The target is a bacterial Trp-rich protein of the TIGR02450 family.

Target sequence: MRQRPRSRITPPRPPRPPNRFSRLKLPGSKWTALQPQNQEKHFVVHDWVETQSEELEIEAIQSHRFYKIHWKALKNADKWQMGWH

Starting nanobody, numbered sequentially along the chain: QVQLVESGGGLVQAGGSLRLSCAASRRLSDFRSMAWFRQAPGKEREFVAKIIIRFGITTYGDSVKGRFTISRDNAEYLVYLQMDSLKPEDTAVYYCAALSPRSTYASTYQYDYWGQGTQVTVSS

Computed backbone of the complex, before any changes:
């Protein structure tokens, strides 16, 4: 019987890699919120808020609500997944 | 100024089909989205189907998913609602609605333009 070391801890999970995507392909892209609020799970990116903006206008499909998000927010793979799942 | 006019409503037997049309006074590409809603007597207005014009992305209300299809004619000014496998509970006034590209932000659900509606009656 092997004795476990007293300092043994579960190794940290590897960080999730960021989502990878082309900024030029963001308009019309489909996204799933992995931590949905207000039961808003599925989104479509409509467009950049304005020319040279770093903010996107997105629509929650089922509620029809529009939001502004920074485009880098979509890189967070703990919160967003590409496509509708 | 935008006008939306629904047509194609009528009386149909349960299990039957009907196709609604919505004629817009402007090109469909002038709108962000177009949608169908319905309202039965004594009930709240219910979302039926939506198309996001620029991308052709469609979504449906749970009660009609798999039975209804929204489509468009980009060469003209028409949006369609194909309704199959109709049930008596589909009886309602059906409204076409359109959302302009200058939508408000901050969680607002509002369509800017509405048609006058067309009656659909499904008999058993």
């Amino acid at each position: 019987m092997r004795q476990r070391p007293r300092s043994r801890i579960t190794p940290p999970r590897p960080p999730r890699p960021p989502n990878r995507f082309s900024r030029l392909k963001l308009p019309g892209s489909k996204w799933t919120a992995l931590q949905p609020q207000n039961q808003e799970k599925h989104f479509v990116v409509h467009d950049w808020v304005e020319t040279q903006s770093e903010e996107l206008e997105i629509e929650a499909i089922q509620s029809h609500r529009f939001y502004k998000i920074h485009w880098k927010a979509l890189k967070n793979a703990d919160k967003w997944q590409m496509g509708w799942h | 100024q935008v006008q939306l006019v629904e047509s194609g409503g009528g009386l149909v037997q349960a299990g039957g089909s009907l196709r609604l049309s919505c004629a817009a006074s402007r090109r469909l590409s002038d709108f962000r989205s177009m949608a169908w809603f319905r309202q039965a007597p004594g009930k709240e207005r219910e979302f039926v189907a939506k198309i996001i014009i620029r991308f052709g992305i469609t979504t449906y209300g749970d009660s009609v998913k798999g039975r209804f299809t929204i489509s468009r004619d980009n060469a003209e000014y028409l949006v369609y609602l194909q309704m199959d496998s109709l049930k008596p509970e589909d009886t309602a006034v059906y409204y076409c609605a359109a959302l302009s590209p200058r939508s408000t932000y901050a969680s607002t659900y509002q369509y800017d333009y509405w048609g006058q509606g067309t009656q659909v009656t499904v008999s058993s």

All structures and outcomes here are computed predictions, and none has been tested by experiment.

The first candidate is Ile52→Arg. The predicted verdict: a severely impaired binder. Ile52, in the binder's CDR2, rests against Val44 and His46 on a target strand. With arginine there, the complex cannot be modelled reliably, so the new contacts are unknown. A long, charged side chain is probably a poor fit for a spot that holds a compact hydrophobic one. The starting design remains the baseline.

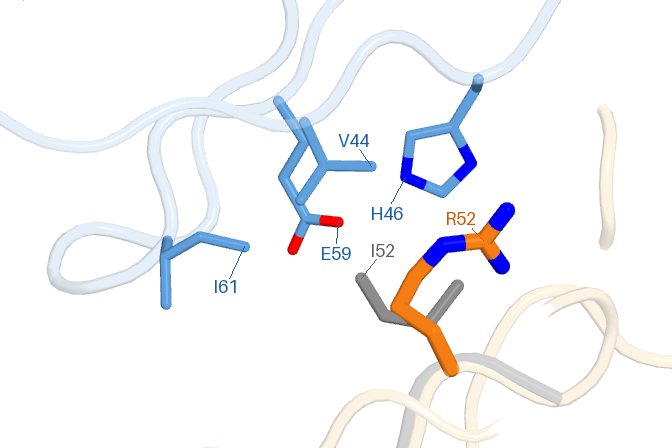
Ile52→Arg laid onto the earlier pose near target Val44, His46, Glu59 and Ile61, with the old side chain gray, the new one orange and the target's residues blue. In every panel, a dashed line is a polar contact in that particular model; the text goes by what most predictions agree on, which may be fewer bonds.

Consider Ser103→Pro, in CDR3. It is predicted to help binding. Serine only grazes target Phe66, whereas the proline ring sits against it, and a backbone-to-backbone hydrogen bond forms between binder Ala106 and Phe66. Proline offers a nonpolar surface and restricts the backbone, which may settle the loop against this strand. The mutation enters the baseline.

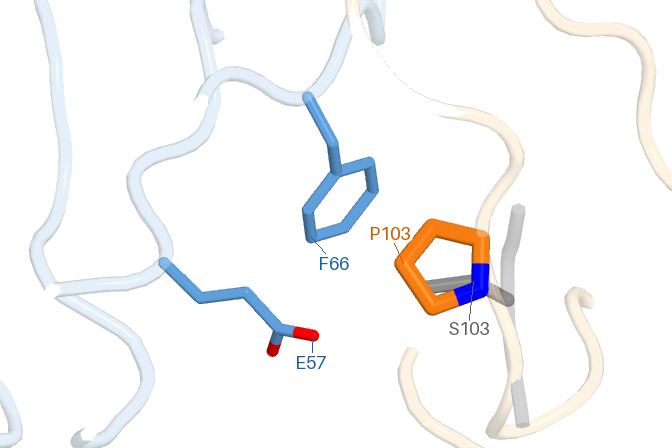
Ser103→Pro with target Glu57 and Phe66.

Predicted binding after Arg32→Thr + Ile52→Leu is much weaker. In the baseline, CDR1's Arg32 forms a salt bridge with target Glu57 and lies against Phe66, while binder Ile52 meets target Val44 and His46. The variant yields no trustworthy pose. Threonine lacks arginine's charge and reach, and leucine branches differently from isoleucine, so either could be responsible. Neither is kept.

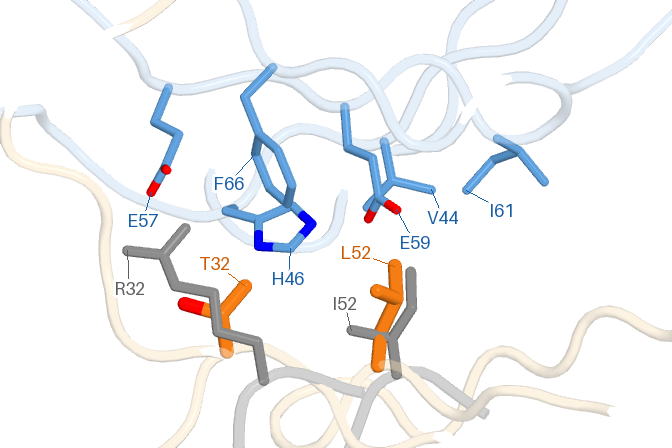
Arg32→Thr + Ile52→Leu with target Val44, His46, Glu57, Glu59, Ile61 and Phe66.

The Leu99→Asp candidate probably binds more strongly, going by the prediction. This CDR3 position trades a nonpolar contact with target Phe66 for a hydrogen bond to target His64, whose ring is a natural partner for a carboxylate. Binder Ile52 also gains contact with target Ile61. Elsewhere, binder Thr59 leaves target Trp84, Pro103 leaves Phe66, and Tyr105 loses a hydrogen bond to Glu57. The gains appear to outweigh these losses, and Asp99 is carried forward.

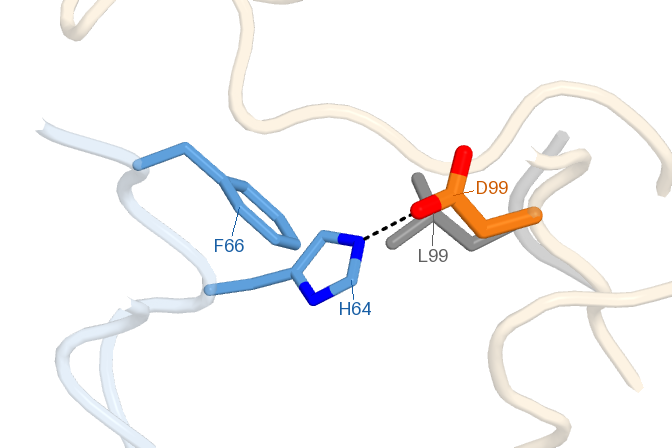
Leu99→Asp with target His64 and Phe66.

Benchmarked against the baseline, Thr104→Asn + Tyr109→Ser ranks higher for predicted binding. Both positions are in CDR3. Thr104 brushes target Phe66, and asparagine has no lasting contact. Tyr109 leans on target Arg65, while the smaller serine only skims Ser63, His64 and Arg65. Reduced contact does not explain the gain, and neither mutation can be credited alone. Both join the baseline.

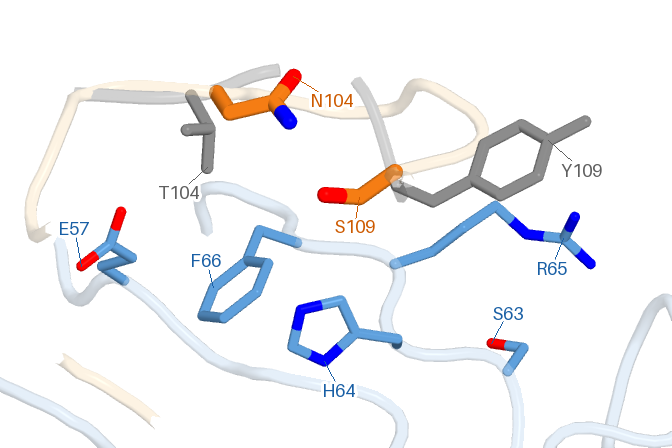
Thr104→Asn + Tyr109→Ser with target Glu57, Ser63, His64, Arg65 and Phe66.

Introducing Ser107→Arg leaves the predicted affinity about unchanged. Neither side chain at this CDR3 position holds a contact with the target, so the added charge seems to have no partner. The baseline keeps serine.

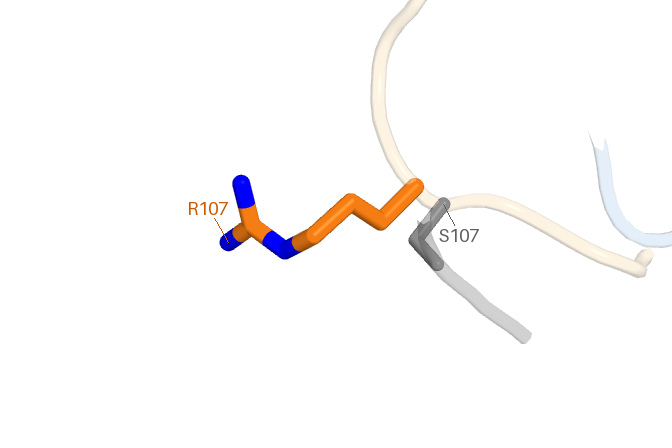
Ser107→Arg, with no target residue close enough to be drawn.

For Thr58→Asp + Asp99→Pro, the computed verdict is a badly impaired binder. CDR2's Thr58 loses a faint contact with target Trp84, and proline at 99 cannot supply the hydrogen bond to target His64. Binder Lys50 shifts its packing from target Ile61 to His64, and binder Tyr105 picks up target Phe66 and Tyr67. The lost hydrogen bond and a constrained CDR3 backbone are plausible causes, but Asp58 may contribute too. Both mutations are dropped.

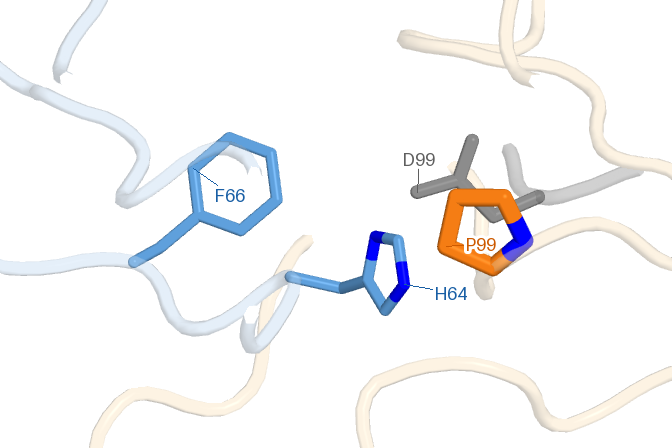
Asp99→Pro with target His64 and Phe66.

Take Tyr105→Arg. It makes little difference to predicted binding. The CDR3 tyrosine lies against target Glu57 and Lys68, whereas arginine finds no stable partner and forms no salt bridge with that glutamate. The tyrosine's contacts therefore look dispensable, though the baseline retains it.

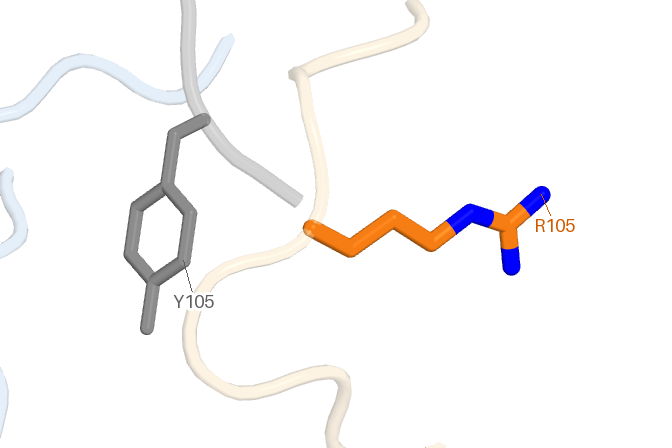
Tyr105→Arg, with the old binder laid onto the new pose and no target residue near enough to be drawn.

Computed binding after Tyr105→Arg + Thr108→Ile is about the same. Arginine again gives up the tyrosine's contacts with target Glu57 and Lys68, this time just brushing Phe66. Binder Thr108 has a marginal contact with target Arg65 that isoleucine does not maintain. This stretch of CDR3 appears to bear little of the load, and the baseline stands.

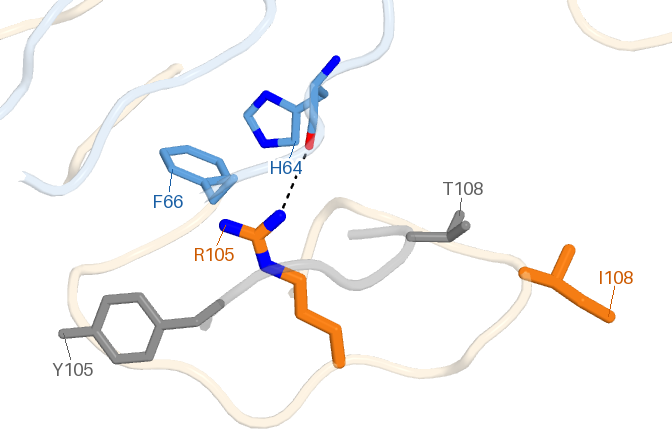
Tyr105→Arg + Thr108→Ile, with the old binder laid onto the new pose, near target His64 and Phe66.

The Arg32→His + Ala106→Lys candidate is expected to bind far less strongly. Histidine preserves the packing against target His46 and Phe66 and adds a hydrogen bond to His46, but the salt bridge to Glu57 is gone. In CDR3, Ala106 has no persistent contact in the current baseline, and lysine only grazes target Arg65 and Phe66. Losing the salt bridge is a likely cost, although placing lysine near an arginine could also hurt. The pair is set aside.

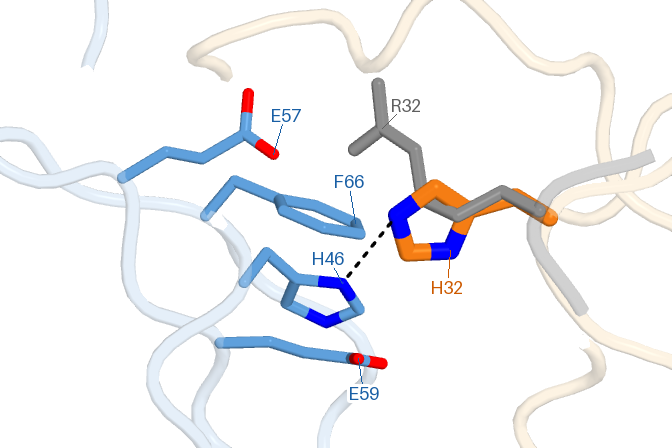
Arg32→His with target His46, Glu57, Glu59 and Phe66.

Compared with the baseline, Arg32→Pro + Asn104→Tyr ranks far lower for predicted binding. Proline loses the arginine's hold on target His46, Phe66 and Glu57. Tyrosine at 104 reaches target Val49 and Glu50, where asparagine had no regular contact. Binder Arg102 also gains Phe66, while Tyr105 loses Glu57. The new contacts probably cannot replace those of Arg32, though the two mutations are not separated here. Neither is adopted.

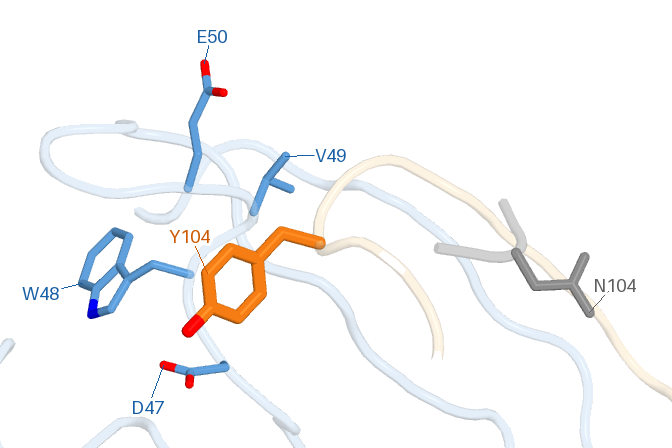
Asn104→Tyr, with the old binder laid onto the new pose, beside target Asp47, Trp48, Val49 and Glu50.

Introducing Asp99→Tyr sharply decreases the predicted affinity. The hydrogen bond to target His64 gives way to packing against Phe66, and binder Arg32 loses contact with target His46. Leucine also met Phe66 from this position and was bettered by aspartate, which suggests that the polar link to His64 is worth more. The bulky ring may also disturb Arg32, which shares Phe66. Asp99 stays.

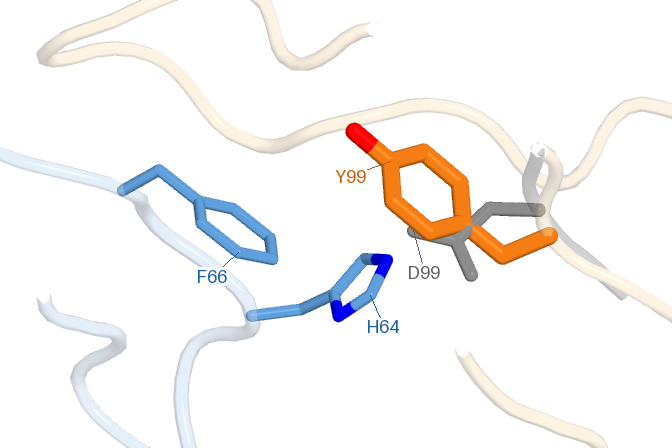
Asp99→Tyr with target His64 and Phe66.

For Thr108→Ile on its own, the predicted verdict is a roughly equivalent binder. Threonine's glancing contact with target Arg65 disappears, and isoleucine establishes nothing in its place. As when it accompanied Arg105, the extra hydrophobic surface seems to go unused. The baseline is unchanged.

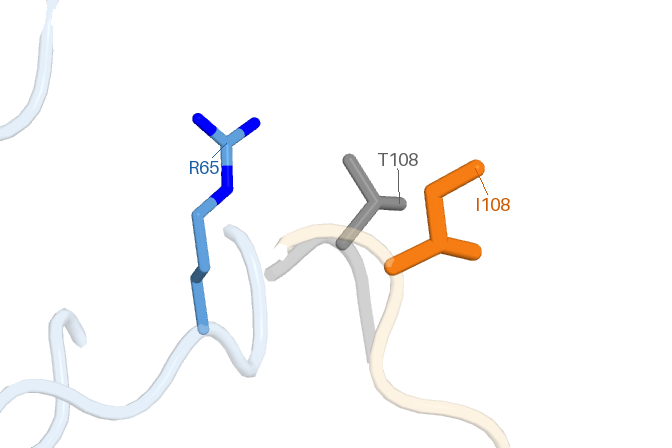
Thr108→Ile with target Arg65.

Now consider Ile52→Phe. It is predicted to hurt binding greatly. Binder Ile52 nestles among target Val44, His46 and Ile61, and with phenylalanine no dependable pose emerges. Since a large hydrophobic side chain fares badly just as a charged one does, size and shape probably matter here as well as polarity. Isoleucine is retained.

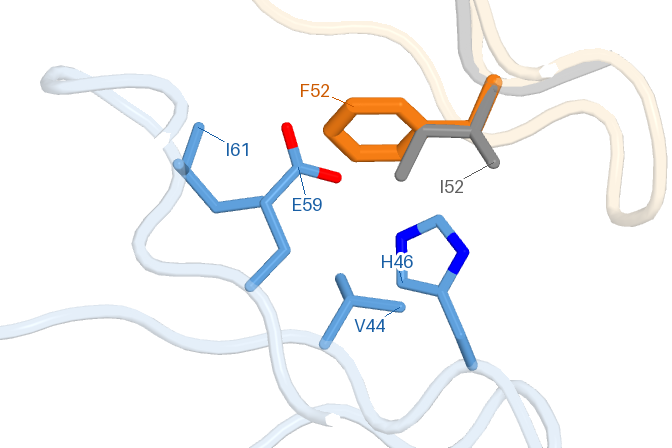
Ile52→Phe with target Val44, His46, Glu59 and Ile61.

Modelled binding after Arg32→Lys is weaker. Lysine keeps the salt bridge to target Glu57 and the contact with Phe66, but loses His46. Nearby, binder Tyr111 loses its hydrogen bond to target His64, while Asp99 gains packing against that ring. The setback is milder than in the paired candidates that remove the charge at 32. This suggests that charge does part of the job and that arginine's broad, flat guanidinium group adds a fit lysine cannot match. Arg32 remains.

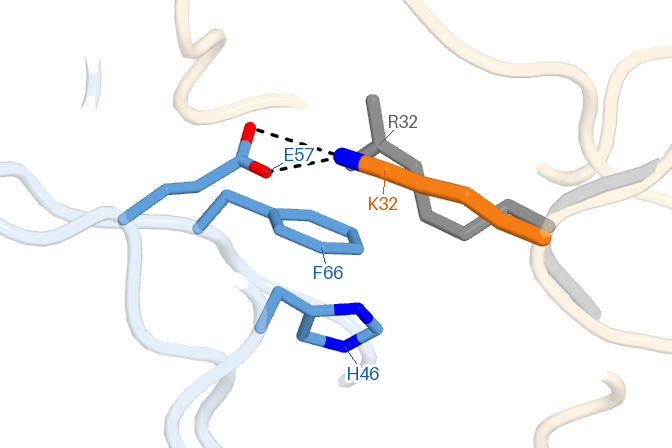
Arg32→Lys with target His46, Glu57 and Phe66.

The Ile57→Leu candidate is expected to bind less strongly. In CDR2, isoleucine spans target Lys30, Val44 and Trp84, and leucine holds Lys30 and Val44 but misses the tryptophan. Again binder Tyr111 loses its hydrogen bond to target His64 as Asp99 settles against it. The two side chains are the same size, so the position of the branch probably matters. The baseline keeps Ile57.

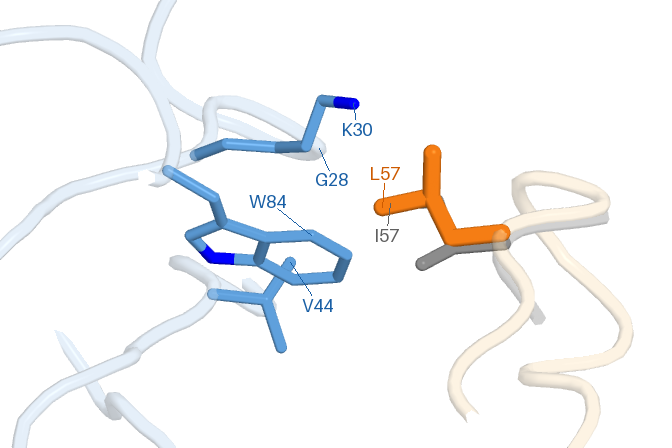
Ile57→Leu with target Gly28, Lys30, Val44 and Trp84.

Set against the baseline, Pro103→Tyr + Ser109→Asn ranks about equally for predicted binding. Pro103 no longer has a consistent target contact, and tyrosine only just reaches target Val49. Asparagine at 109 skims target Ser63, His64 and Arg65 much as serine does. With the contacts hardly altered, both positions appear tolerant in this setting. The pair is not carried forward.

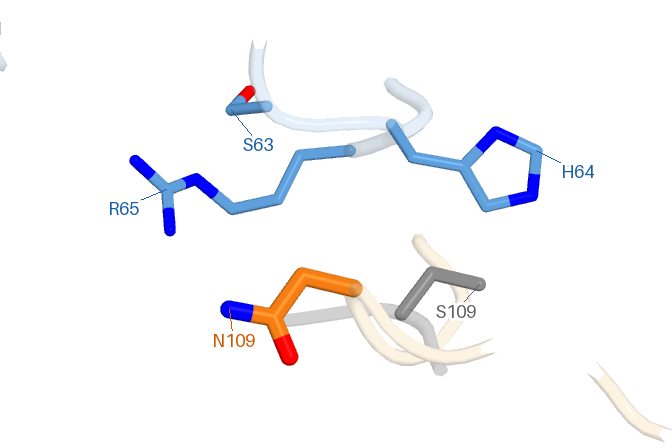
Ser109→Asn with target Ser63, His64 and Arg65.

The best design overall carries Leu99→Asp + Ser103→Pro + Thr104→Asn + Tyr109→Ser, all in CDR3. Its predicted binding is far better than that of the starting nanobody, and its interface is modelled with confidence.

Final sequence: QVQLVESGGGLVQAGGSLRLSCAASRRLSDFRSMAWFRQAPGKEREFVAKIIIRFGITTYGDSVKGRFTISRDNAEYLVYLQMDSLKPEDTAVYYCAADSPRPNYASTSQYDYWGQGTQVTVSS

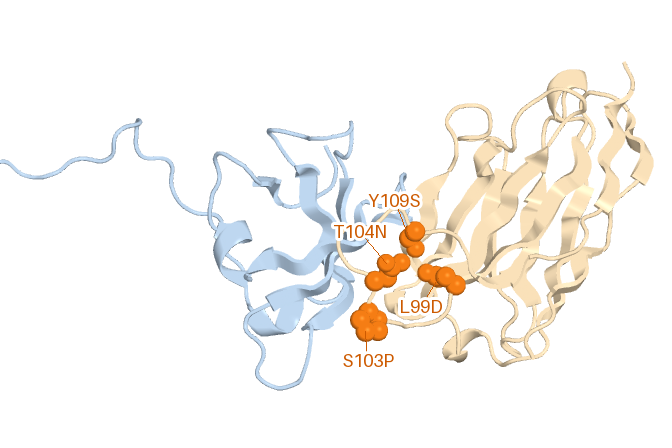
The whole final complex, with the target pale blue, the binder pale orange and the side chains that differ from the start shown as orange spheres.

For this target, the predictions favor a close hydrophobic fit from CDR2, flanked by well-placed charges. Binder position 52 is best served by isoleucine against target Val44, His46 and Ile61, and position 57 by isoleucine against Lys30, Val44 and Trp84. Position 32 favors arginine, which pairs with target Glu57 while lying against His46 and Phe66. Position 99 favors a short hydrogen-bond acceptor, aspartate, directed at target His64, which binder Tyr111 also engages.

The rest of the CDR2 interface is never varied, so its importance is inferred from the model alone. Binder Lys50 forms a salt bridge with target Glu59 and hydrogen bonds to His64 and the Ile61 backbone. Arg54 pairs with target Asp47, Phe55 covers target Pro27, Gly28 and His46, and Thr59 rests against target Ile61.

The predictions argue against large or charged replacements at 52, an aromatic ring at 99, and even conservative swaps at 32 and 57. The CDR3 stretch from 103 to 109 is more forgiving. Proline at 103 helps when introduced, as does Asn104 together with Ser109, but arginine at 105 or 107 and isoleucine at 108 find no firm partner and bring no predicted benefit.